# Side-chain swaps at a minibinder interface with a kinase domain protein

The target is a protein kinase domain-containing protein from Leotiomyceta.

Target sequence: MCLAERFWVISALSPEVMLKADWSYPVDIWNVGVMVWDLFEGRHLFYGNDPDGKGYSTRAHLAEVMGILGPPPLNMLQRGKRSHEFFTGDGKWKQDIEIPAGVSLELSEEMLEGTNKEMFIAFMRGMLQWRPEDRKTAKDLLQDPWLNG

Starting minibinder: MIVEIKLDGSDEDEVKTVDAKDYEEAPKQSEKHESKAPKLKDVLPELLPYRLENDITVKKMIKVIREILRGIANGMAFLFDPENGILRIFR

Computed backbone of the complex, before any changes:
């Protein structure tokens, strides 16, 4: 049983789930990253509110992830059964909505400063990565300086 | 064994020993209600005013994060009770 099945917040969907790639336990690490942001910041990092005004959409959610993380690696896109709906074969965005500009984890964190902010952002980057294999394990995260700090 | 962590800014945590079978089906494995799950900020409004300006609140949040990560590292399940602001971790 994984964390994703217990937190049914649509803004916590991992990239591999959104793109319909095979997924395993690293989805829990992504979900923890989103949950930590919610707990600490008091608001979602990703909302997925489509500019067409019809509510949540996968394209809006993916666009927000791209705004924060930058473009996905090509080998991540090659895994997803739905990747072709959002990206060209060479990884260019093809949906008719803008990628949010001028955003980052650093700019979205408005309360922390200095070394504490740097450590928090590094902790978050250990969990919020496009590819599941680029995310830290729970054991590695338990050793993170920000958590122990 | 079940550890209950109150997310209300209280210094008092409660550790309960309960039979894990009492919660075996509680994890809602048959439910896929992505839009129905309450958001943490919606169920824990008392934590938001204290999260960055109160060392006790920050320490409590870090403790919650550690317990979740320990659960994942050990393959454990957990159950979030949003109505009572309690995170239960099955060990």
């Amino acid at each position: 049983m994984c964390l994703a099945e217990r937190f049914w917040v649509i803004s916590a969907l991992s990239p591999e789930v959104m793109l319909k790639a095979d997924w395993s336990y690293p989805v829990d690490i992504w979900n923890v990253g989103v949950m930590v942001w919610d707990l600490f910041e008091g608001r979602h990092l990703f909302y997925g509110n489509d500019p067409d005004g019809k509510g949540y959409s996968t394209r809006a959610h993916l666009a927000e992830v791209m705004g924060i993380l930058g473009p996905p690696p090509l080998n991540m896109l090659q895994r997803g059964k739905r990747s072709h709906e959002f990206f060209t074969g060479d990884g260019k965005w093809k949906q008719d909505i803008e990628i949010p500009a001028g955003v980052s984890l650093e700019l979205s964190e408005e309360m922390l400063e200095g070394t504490n902010k740097e450590m928090f952002i590094a902790f978050m980057r250990g969990m919020l990565q496009w590819r599941p294999e680029d995310r830290k394990t729970a054991k590695d995260l338990l050793q993170d300086p920000w958590l122990n700090g | 064994m079940i550890v209950e962590i109150k997310l209300d800014g209280s210094d008092e945590d409660e550790v309960k020993t309960v039979d894990a079978k009492d919660y075996e089906e509680a994890p809602k494995q048959s439910e896929k209600h992505e839009s129905k799950a309450p958001k943490l900020k919606d169920v824990l409004p008392e934590l938001l005013p204290y999260r960055l300006e109160n060392d006790i609140t920050v320490k409590k949040m870090i403790k919650v994060i550690r317990e979740i990560l320990r659960g994942i590292a050990n393959g454990m399940a957990f159950l979030f009770d949003p109505e009572n602001g309690i995170l239960r971790i099955f060990r």

All structures and binding effects described here are computed, not measured.

## The binder helices around target Gly42 and Trp146

Trial 1 puts valine in place of Leu48, a binder helix 1 residue that rests against target Gly42. Predicted affinity rises sharply, and this variant becomes the template, the design on which further swaps are made. In a shifted pose, Val48 touches target Leu39 as well as Gly42. Binder Lys41, Pro45 and Val58 reach target Glu5, Trp8 and Leu112, respectively, while binder Leu69 and Ile72 give up some packing. The shorter side chain may let helix 1 settle more closely against the target.

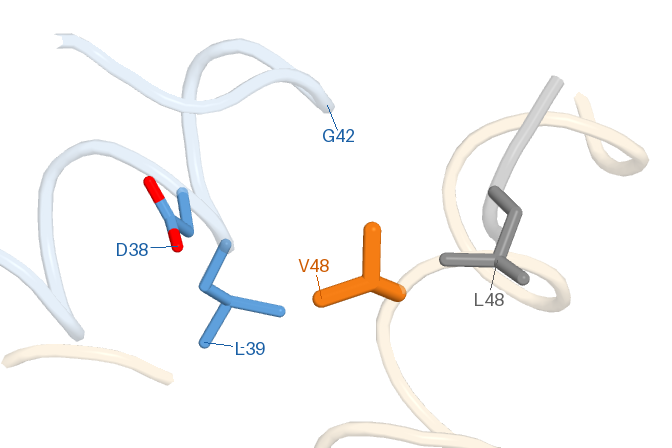
Valine in place of Leu48 near target Asp38, Leu39 and Gly42, with the old binder laid onto the new pose (old side chain gray, new orange, target blue). Here and below, any dashes link polar atoms that lie close in one sampled model; some don't hold up in repeat predictions, and the text doesn't count them.

Trial 2 combines alanine in place of Pro45, leucine in place of Ile62 and lysine in place of Arg70. Pro45 lies against target Trp8; on helix 2, Ile62 meets target Trp146 and Leu147, and Arg70 meets Leu142. The calculation strongly disfavors the set. The binder sits differently, with Ala45 lacking a stable partner, Leu62 keeping only Trp146 and Lys70 retaining Leu142. Lost nonpolar packing is a plausible cause, but no single swap can be blamed.

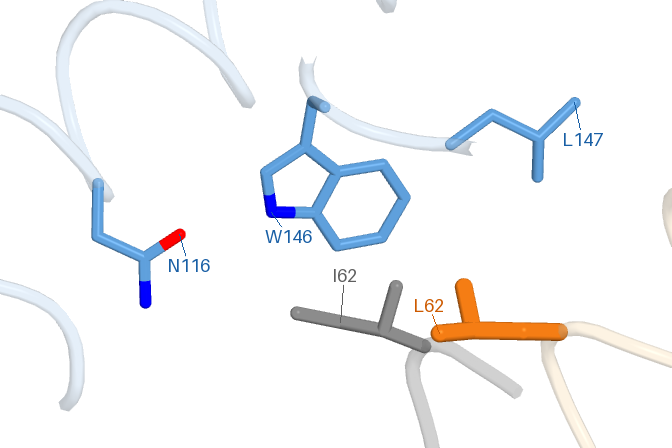
Leucine in place of Ile62, with target Asn116, Trp146 and Leu147.

Trial 3 introduces valine in place of both Leu44 and Ile62, and alanine in place of Leu69. On the target, Leu44 covers Trp8 and Met35, Ile62 covers Trp146 and Leu147, and Leu69 covers Phe123 and Leu147. Predicted affinity falls steeply. Val44 now touches target Trp8 and Leu39, Val62 touches Phe40 and Trp146, and Ala69 keeps the same partners. All three side chains are smaller, so they probably bury less hydrophobic surface despite staying in contact.

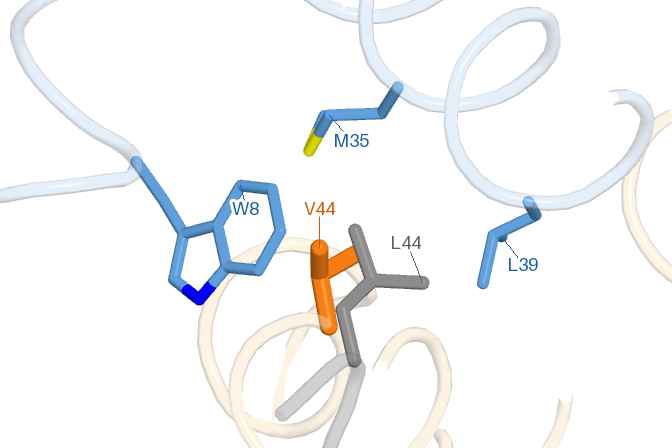
Valine in place of Leu44, with target Trp8, Met35 and Leu39.

Trial 4 puts aspartate in place of Arg51, lysine in place of Leu52 and leucine in place of Ile62. Arg51 hydrogen-bonds to the backbone of target Leu39 and Phe40, Leu52 touches target Gly42, and Ile62 meets Trp146 and Leu147. The result is a large fall in predicted affinity. In a different pose, Asp51 has no lasting contact, Lys52 bonds to the backbone of target Trp146, and Leu62 meets Phe40 and Trp146. Aspartate cannot donate arginine's hydrogen bonds, which may contribute.

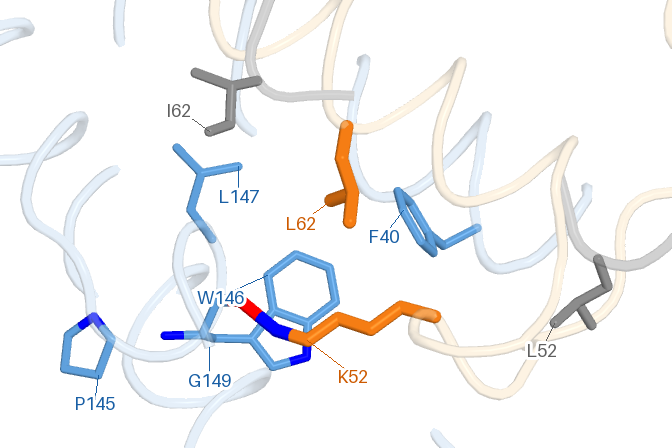
Leucine in place of Ile62 and lysine in place of Leu52 near target Phe40, Trp146 and Leu147, with the old binder laid onto the new pose.

Trial 5 tests isoleucine in place of Leu44, valine in place of Leu52 and tyrosine in place of Val58. Their target partners are Trp8 and Met35 for Leu44, Gly42 for Leu52, and Phe40 and Leu112 for Val58. This combination is heavily disfavored by the calculation. The binder repositions, leaving Ile44 disengaged, Val52 on target Met111 and Tyr58 on Phe40. Altered branching and added aromatic bulk may fit the original arrangement poorly.

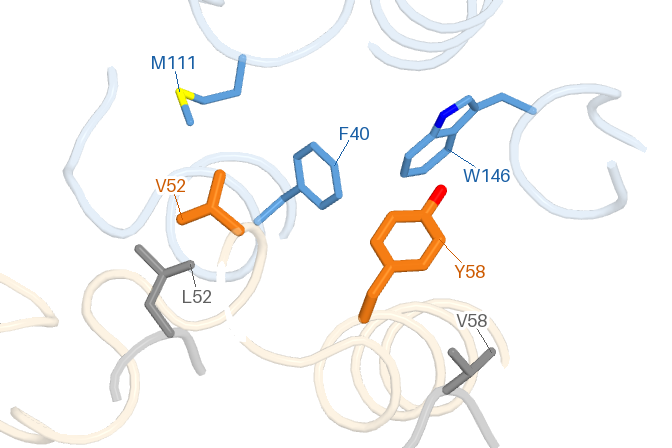
Tyrosine in place of Val58 and valine in place of Leu52 near target Phe40, Met111 and Trp146, with the old binder laid onto the new pose.

## The margin of helix 2 and strand 1

Trial 6 puts aspartate in place of Ala73, a helix 2 residue that grazes target Ala138 and Leu142. Predicted affinity falls far below that of the template. Asp73 only brushes target Ala138 and Lys139, with no salt bridge evident, although binder Leu69 gains packing on target Leu141 and Leu142. A carboxylate beside this largely nonpolar patch may lose hydration without adequate compensation.

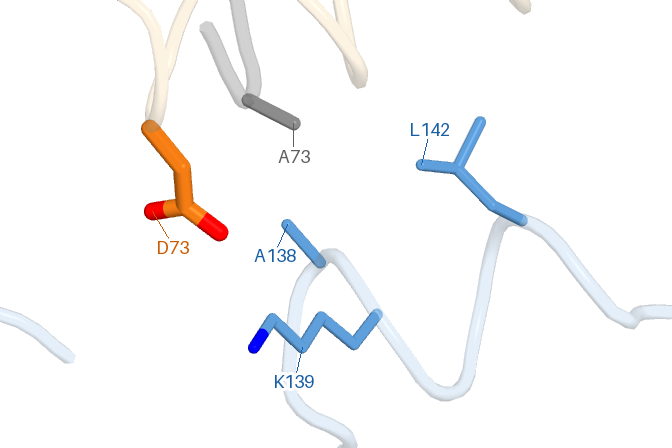
Aspartate in place of Ala73, with target Ala138, Lys139 and Leu142.

Trial 7 uses leucine in place of Ile5, a strand 1 residue with no consistent target contact. The calculation disfavors the swap. Leu5 is likewise off the interface, yet binder Lys41 and Pro45 lose target Trp8 while Val48 gains it, and binder Leu40 loses target Met35. The effect is presumably indirect, perhaps passing through the binder's own fold.

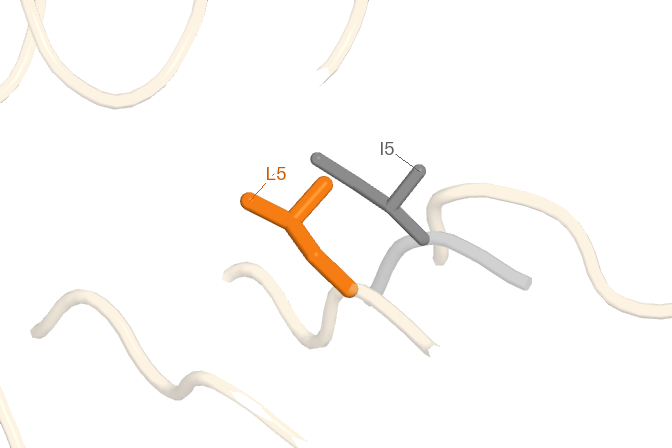
Leucine in place of Ile5, with no target residue near enough to draw.

## Binder Pro45, helix 2 and the loops

Trial 8 isolates alanine in place of Pro45, whose ring lies on target Trp8. Predicted affinity falls substantially. The pose shifts, Ala45 finds no stable partner, binder Lys41 loses target Glu5 and Trp8, and binder Leu40 loses Met35. In this template the swap appears to loosen helix 1, and extra packing by binder Leu69 does not make up for it.

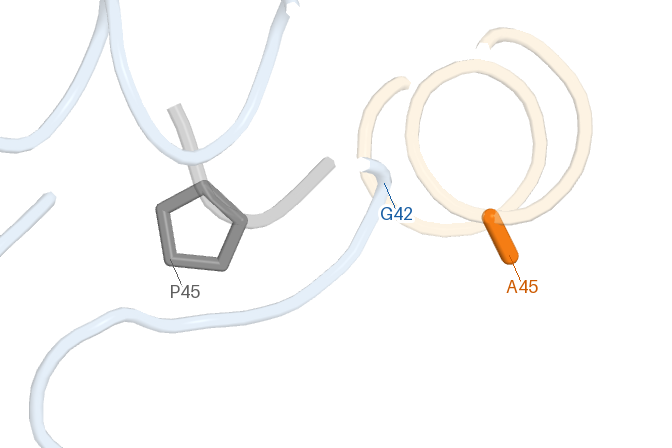
Alanine in place of Pro45 near target Gly42, with the old binder laid onto the new pose.

Trial 9 changes helix 2, with tyrosine in place of Arg66, glutamine in place of Arg70 and proline in place of Ile72. Arg66 hydrogen-bonds to the backbone of target Leu147, while Arg70 and Ile72 touch target Leu142 and Val32, respectively. The variant is strongly disfavored by the calculation. No reliable pose emerges, so new contacts cannot be assigned. Proline may disrupt the helix, and losing the arginine bond could add to the cost.

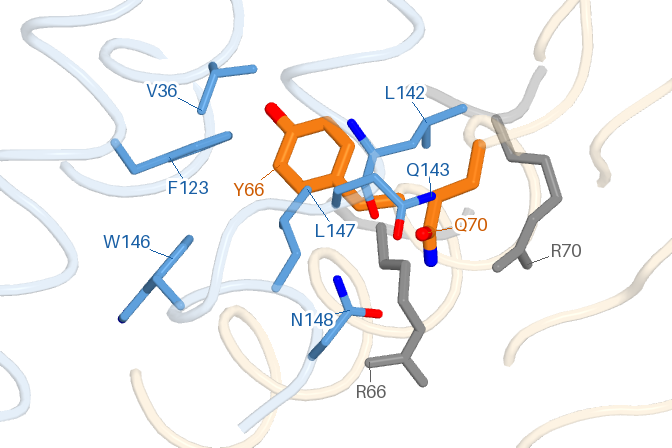
Tyrosine in place of Arg66 and glutamine in place of Arg70 near target Leu142, Trp146 and Leu147, with the variant laid onto the template's pose.

Trial 10 puts isoleucine in place of Val64, which makes only glancing contact with target Leu39 from helix 2. A large fall in predicted affinity follows. Ile64 holds no steady contact, binder Lys41 and Pro45 lose target Trp8, and Val48 trades target Gly42 for Trp8. Even one added carbon may disturb how the two helices sit together.

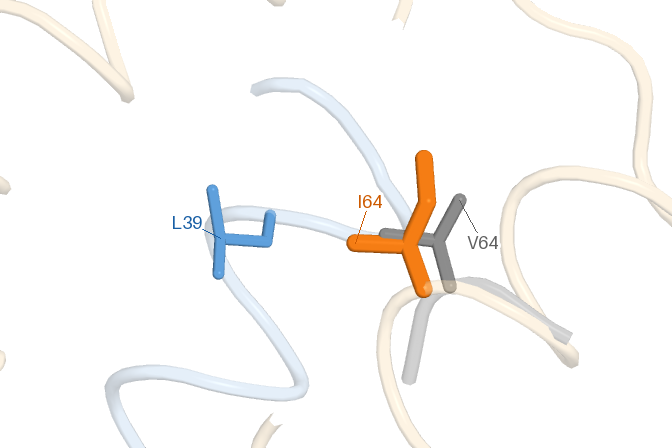
Isoleucine in place of Val64, with target Leu39.

Trial 11 combines proline in place of Val15, alanine in place of Pro45 and glutamine in place of Arg91. Pro45 touches target Trp8, while the other two are loop residues without stable target contacts. Predicted affinity rises, and all three swaps enter the template. In a shifted pose, Ala45 lies against target Glu5 and Trp8, binder Leu40 moves from target Met35 to Asp28, and binder Leu44 gains Asn31. Binder Glu46 also approaches the like-charged Glu5.

Because Ala45 alone is strongly disfavored, its effect seems to depend on one or both loop swaps. The contacts do not reveal how.

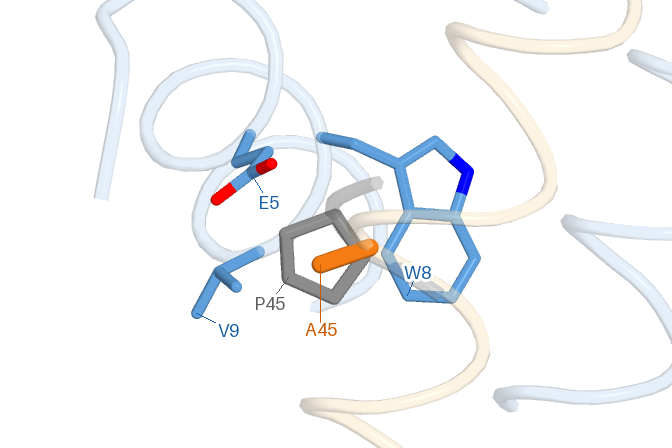
Alanine in place of Pro45 near target Glu5, Trp8 and Val9, with the old binder laid onto the new pose.

## The contact face of helix 1

Trial 12 puts lysine in place of Leu40 and tryptophan in place of both Leu44 and Ala45. On the target, Leu40 touches Asp28, Leu44 sits among Trp8, Asn31, Val32 and Met35, and Ala45 meets Glu5 and Trp8. Predicted affinity falls sharply. The binder adopts another pose, with Lys40 and Trp44 disengaged and Trp45 just skimming target Gly42. The two indole rings are probably too large for the space around Trp8.

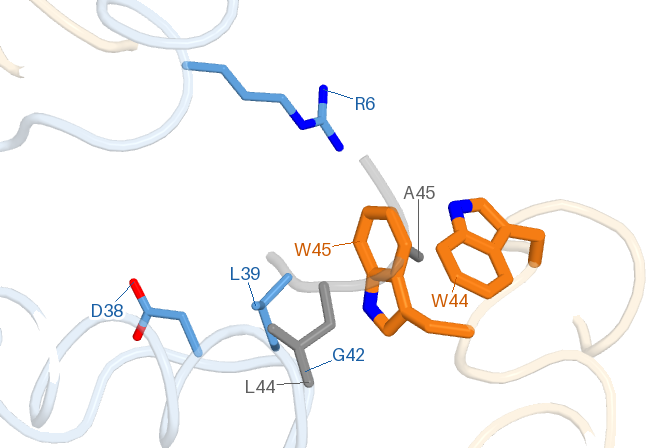
Tryptophan in place of Leu44 and Ala45 near target Arg6, Asp38, Leu39 and Gly42, with the old binder laid onto the new pose.

Trial 13 introduces asparagine in place of Leu40, lysine in place of Glu46 and phenylalanine in place of Leu52. The old residues touch target Asp28, Glu5 and Gly42, respectively. The calculation disfavors this set by a wide margin. In a different pose, Asn40 bonds to the backbone of target Tyr47, Lys46 finds no partner, and Phe52 enters a cluster including target Phe40, Met111, Phe120 and Trp146. The charge reversal yields no salt bridge, and the aromatic packing apparently fails to offset the lost arrangement.

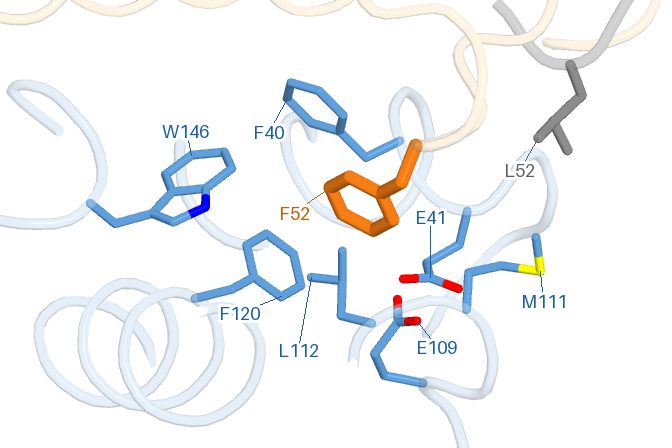
Phenylalanine in place of Leu52 near target Phe40, Met111, Phe120 and Trp146, with the old binder laid onto the new pose.

Trial 14 makes one swap, isoleucine in place of Leu52, which rests on target Gly42. Predicted affinity falls. Ile52 has no persistent contact, and binder Leu47 and Pro49 lose target Leu39 and Ala4, respectively. Isoleucine branches closer to the backbone, so it may reach the glycine less well than leucine does.

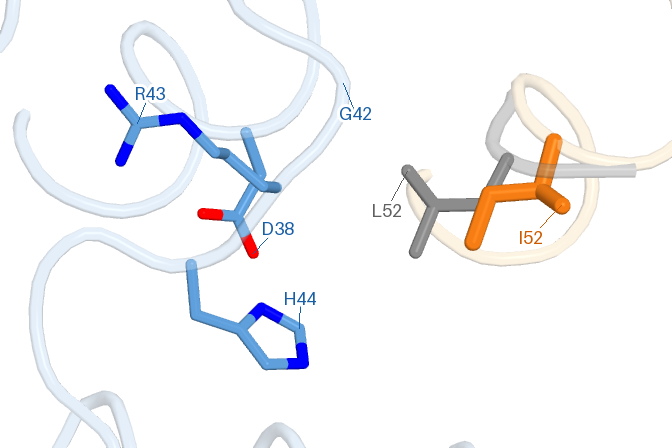
Isoleucine in place of Leu52, with target Asp38, Gly42, Arg43 and His44.

## The surface around target Leu39, Phe40 and Leu147

Trial 15 puts leucine in place of Glu24, aspartate in place of Arg51 and lysine in place of Met61. Glu24 is a loop residue off the interface, Arg51 bonds to the backbone of target Leu39, and Met61 covers target Leu39 and Phe40 from helix 2. Predicted affinity falls greatly, and the binder cannot be placed with confidence. Removing a hydrogen-bond donor and bringing charge onto a hydrophobic patch are both plausible causes.

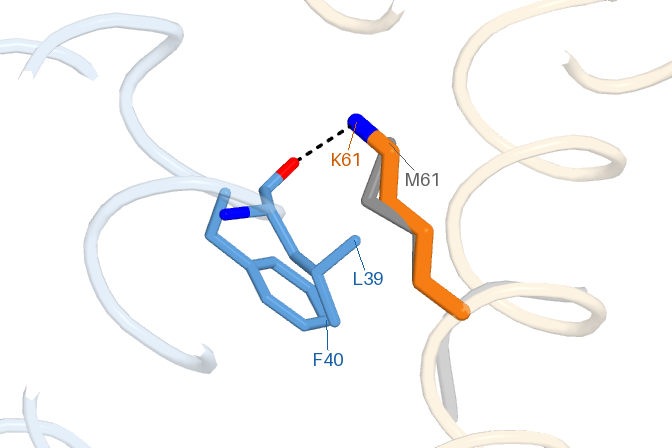
Lysine in place of Met61, with target Leu39 and Phe40.

Trial 16 tests phenylalanine in place of Ile62, which in this template only lightly contacts target Trp146 and Leu147. The swap is strongly disfavored by the calculation. Phe62 lies against target Phe40 and Trp146, but the binder takes a different pose. The ring may not fit the existing one, suggesting that light contact need not mean spare room.

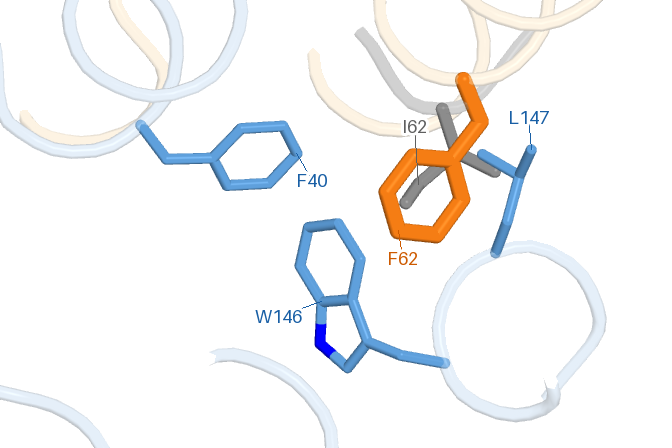
Phenylalanine in place of Ile62, with target Phe40, Trp146 and Leu147.

Trial 17 puts alanine in place of Leu47, a helix 1 residue that leans on target Leu39. Predicted affinity falls a long way, and no dependable pose remains. This single truncation suggests that the leucine's nonpolar bulk matters, whether for covering Leu39, supporting the binder's fold, or both.

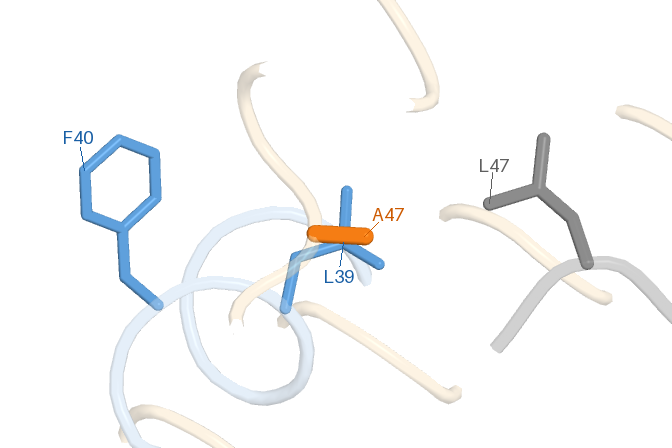
Alanine in place of Leu47 near target Leu39 and Phe40, with the variant laid onto the template's pose.

Trial 18 combines lysine in place of Leu52, histidine in place of Val58 and phenylalanine in place of Arg66. Leu52 touches target Gly42, Val58 touches target Phe40, and Arg66 bonds to the backbone of target Leu147. The calculation heavily disfavors the variant. Lys52 is disengaged, His58 stays on Phe40, and Phe66 meets target Leu142 and Leu147 without the hydrogen bond. That missing bond and the added polarity at two nonpolar positions may share the cost.

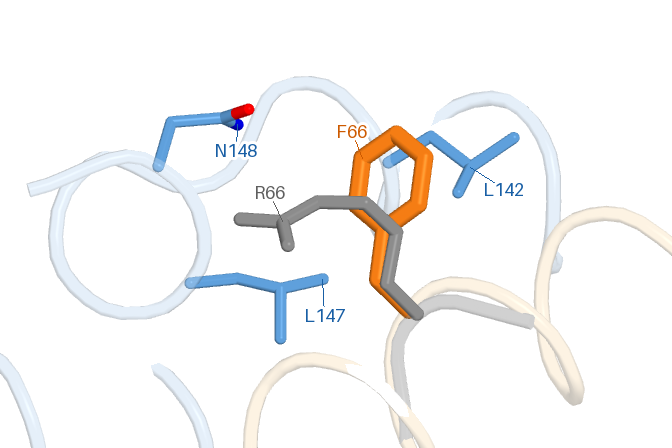
Phenylalanine in place of Arg66, with target Leu142, Leu147 and Asn148.

## The interface as a whole

The best design comes from trial 11 and has a predicted affinity far above that of the start, with a confidently modelled interface. It carries proline in place of Val15, alanine in place of Pro45, valine in place of Leu48 and glutamine in place of Arg91.

Final minibinder: MIVEIKLDGSDEDEPKTVDAKDYEEAPKQSEKHESKAPKLKDVLAELVPYRLENDITVKKMIKVIREILRGIANGMAFLFDPENGILRIFQ

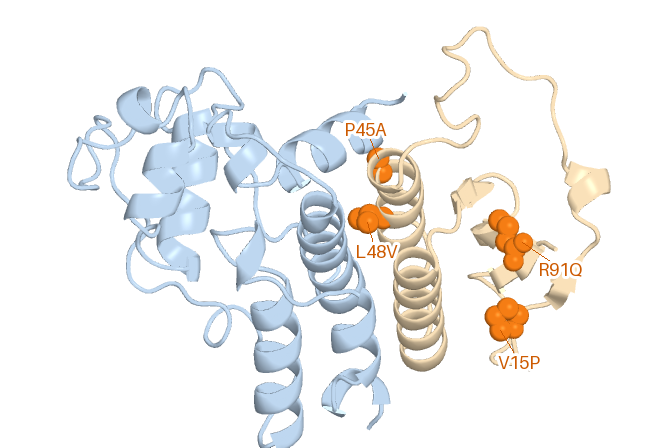
The final complex, with the target pale blue, the binder pale orange and side chains that differ from the start as orange spheres.

The predictions favor two helices presenting closely fitted, mostly aliphatic side chains. On helix 1, Leu44 and the compact Val48 cover target Trp8 and Met35, Leu47 covers Leu39, and Leu52 reaches Gly42. Valine at binder position 48 is the only swap favored on its own; alanine at 45 is favored only alongside the loop swaps.

On helix 2, Val58 and Met61 cover target Phe40, while Ile65, Ile68, Leu69 and Ile72 extend the nonpolar face across target Met35, Val36, Phe123, Ala138 and Leu142. Binder Arg51 and Arg66 add hydrogen bonds to the target backbone at Leu39 and Leu147. The predictions favor keeping both arginines, although neither is swapped alone.

Among single swaps in the binder, the calculation disfavors truncation at 47, altered branching at 5 or 52, extra bulk at 62 or 64, and negative charge at 73. The combined swaps suggest also avoiding large rings at 44 and 45, charge on the hydrophobic face and proline within helix 2.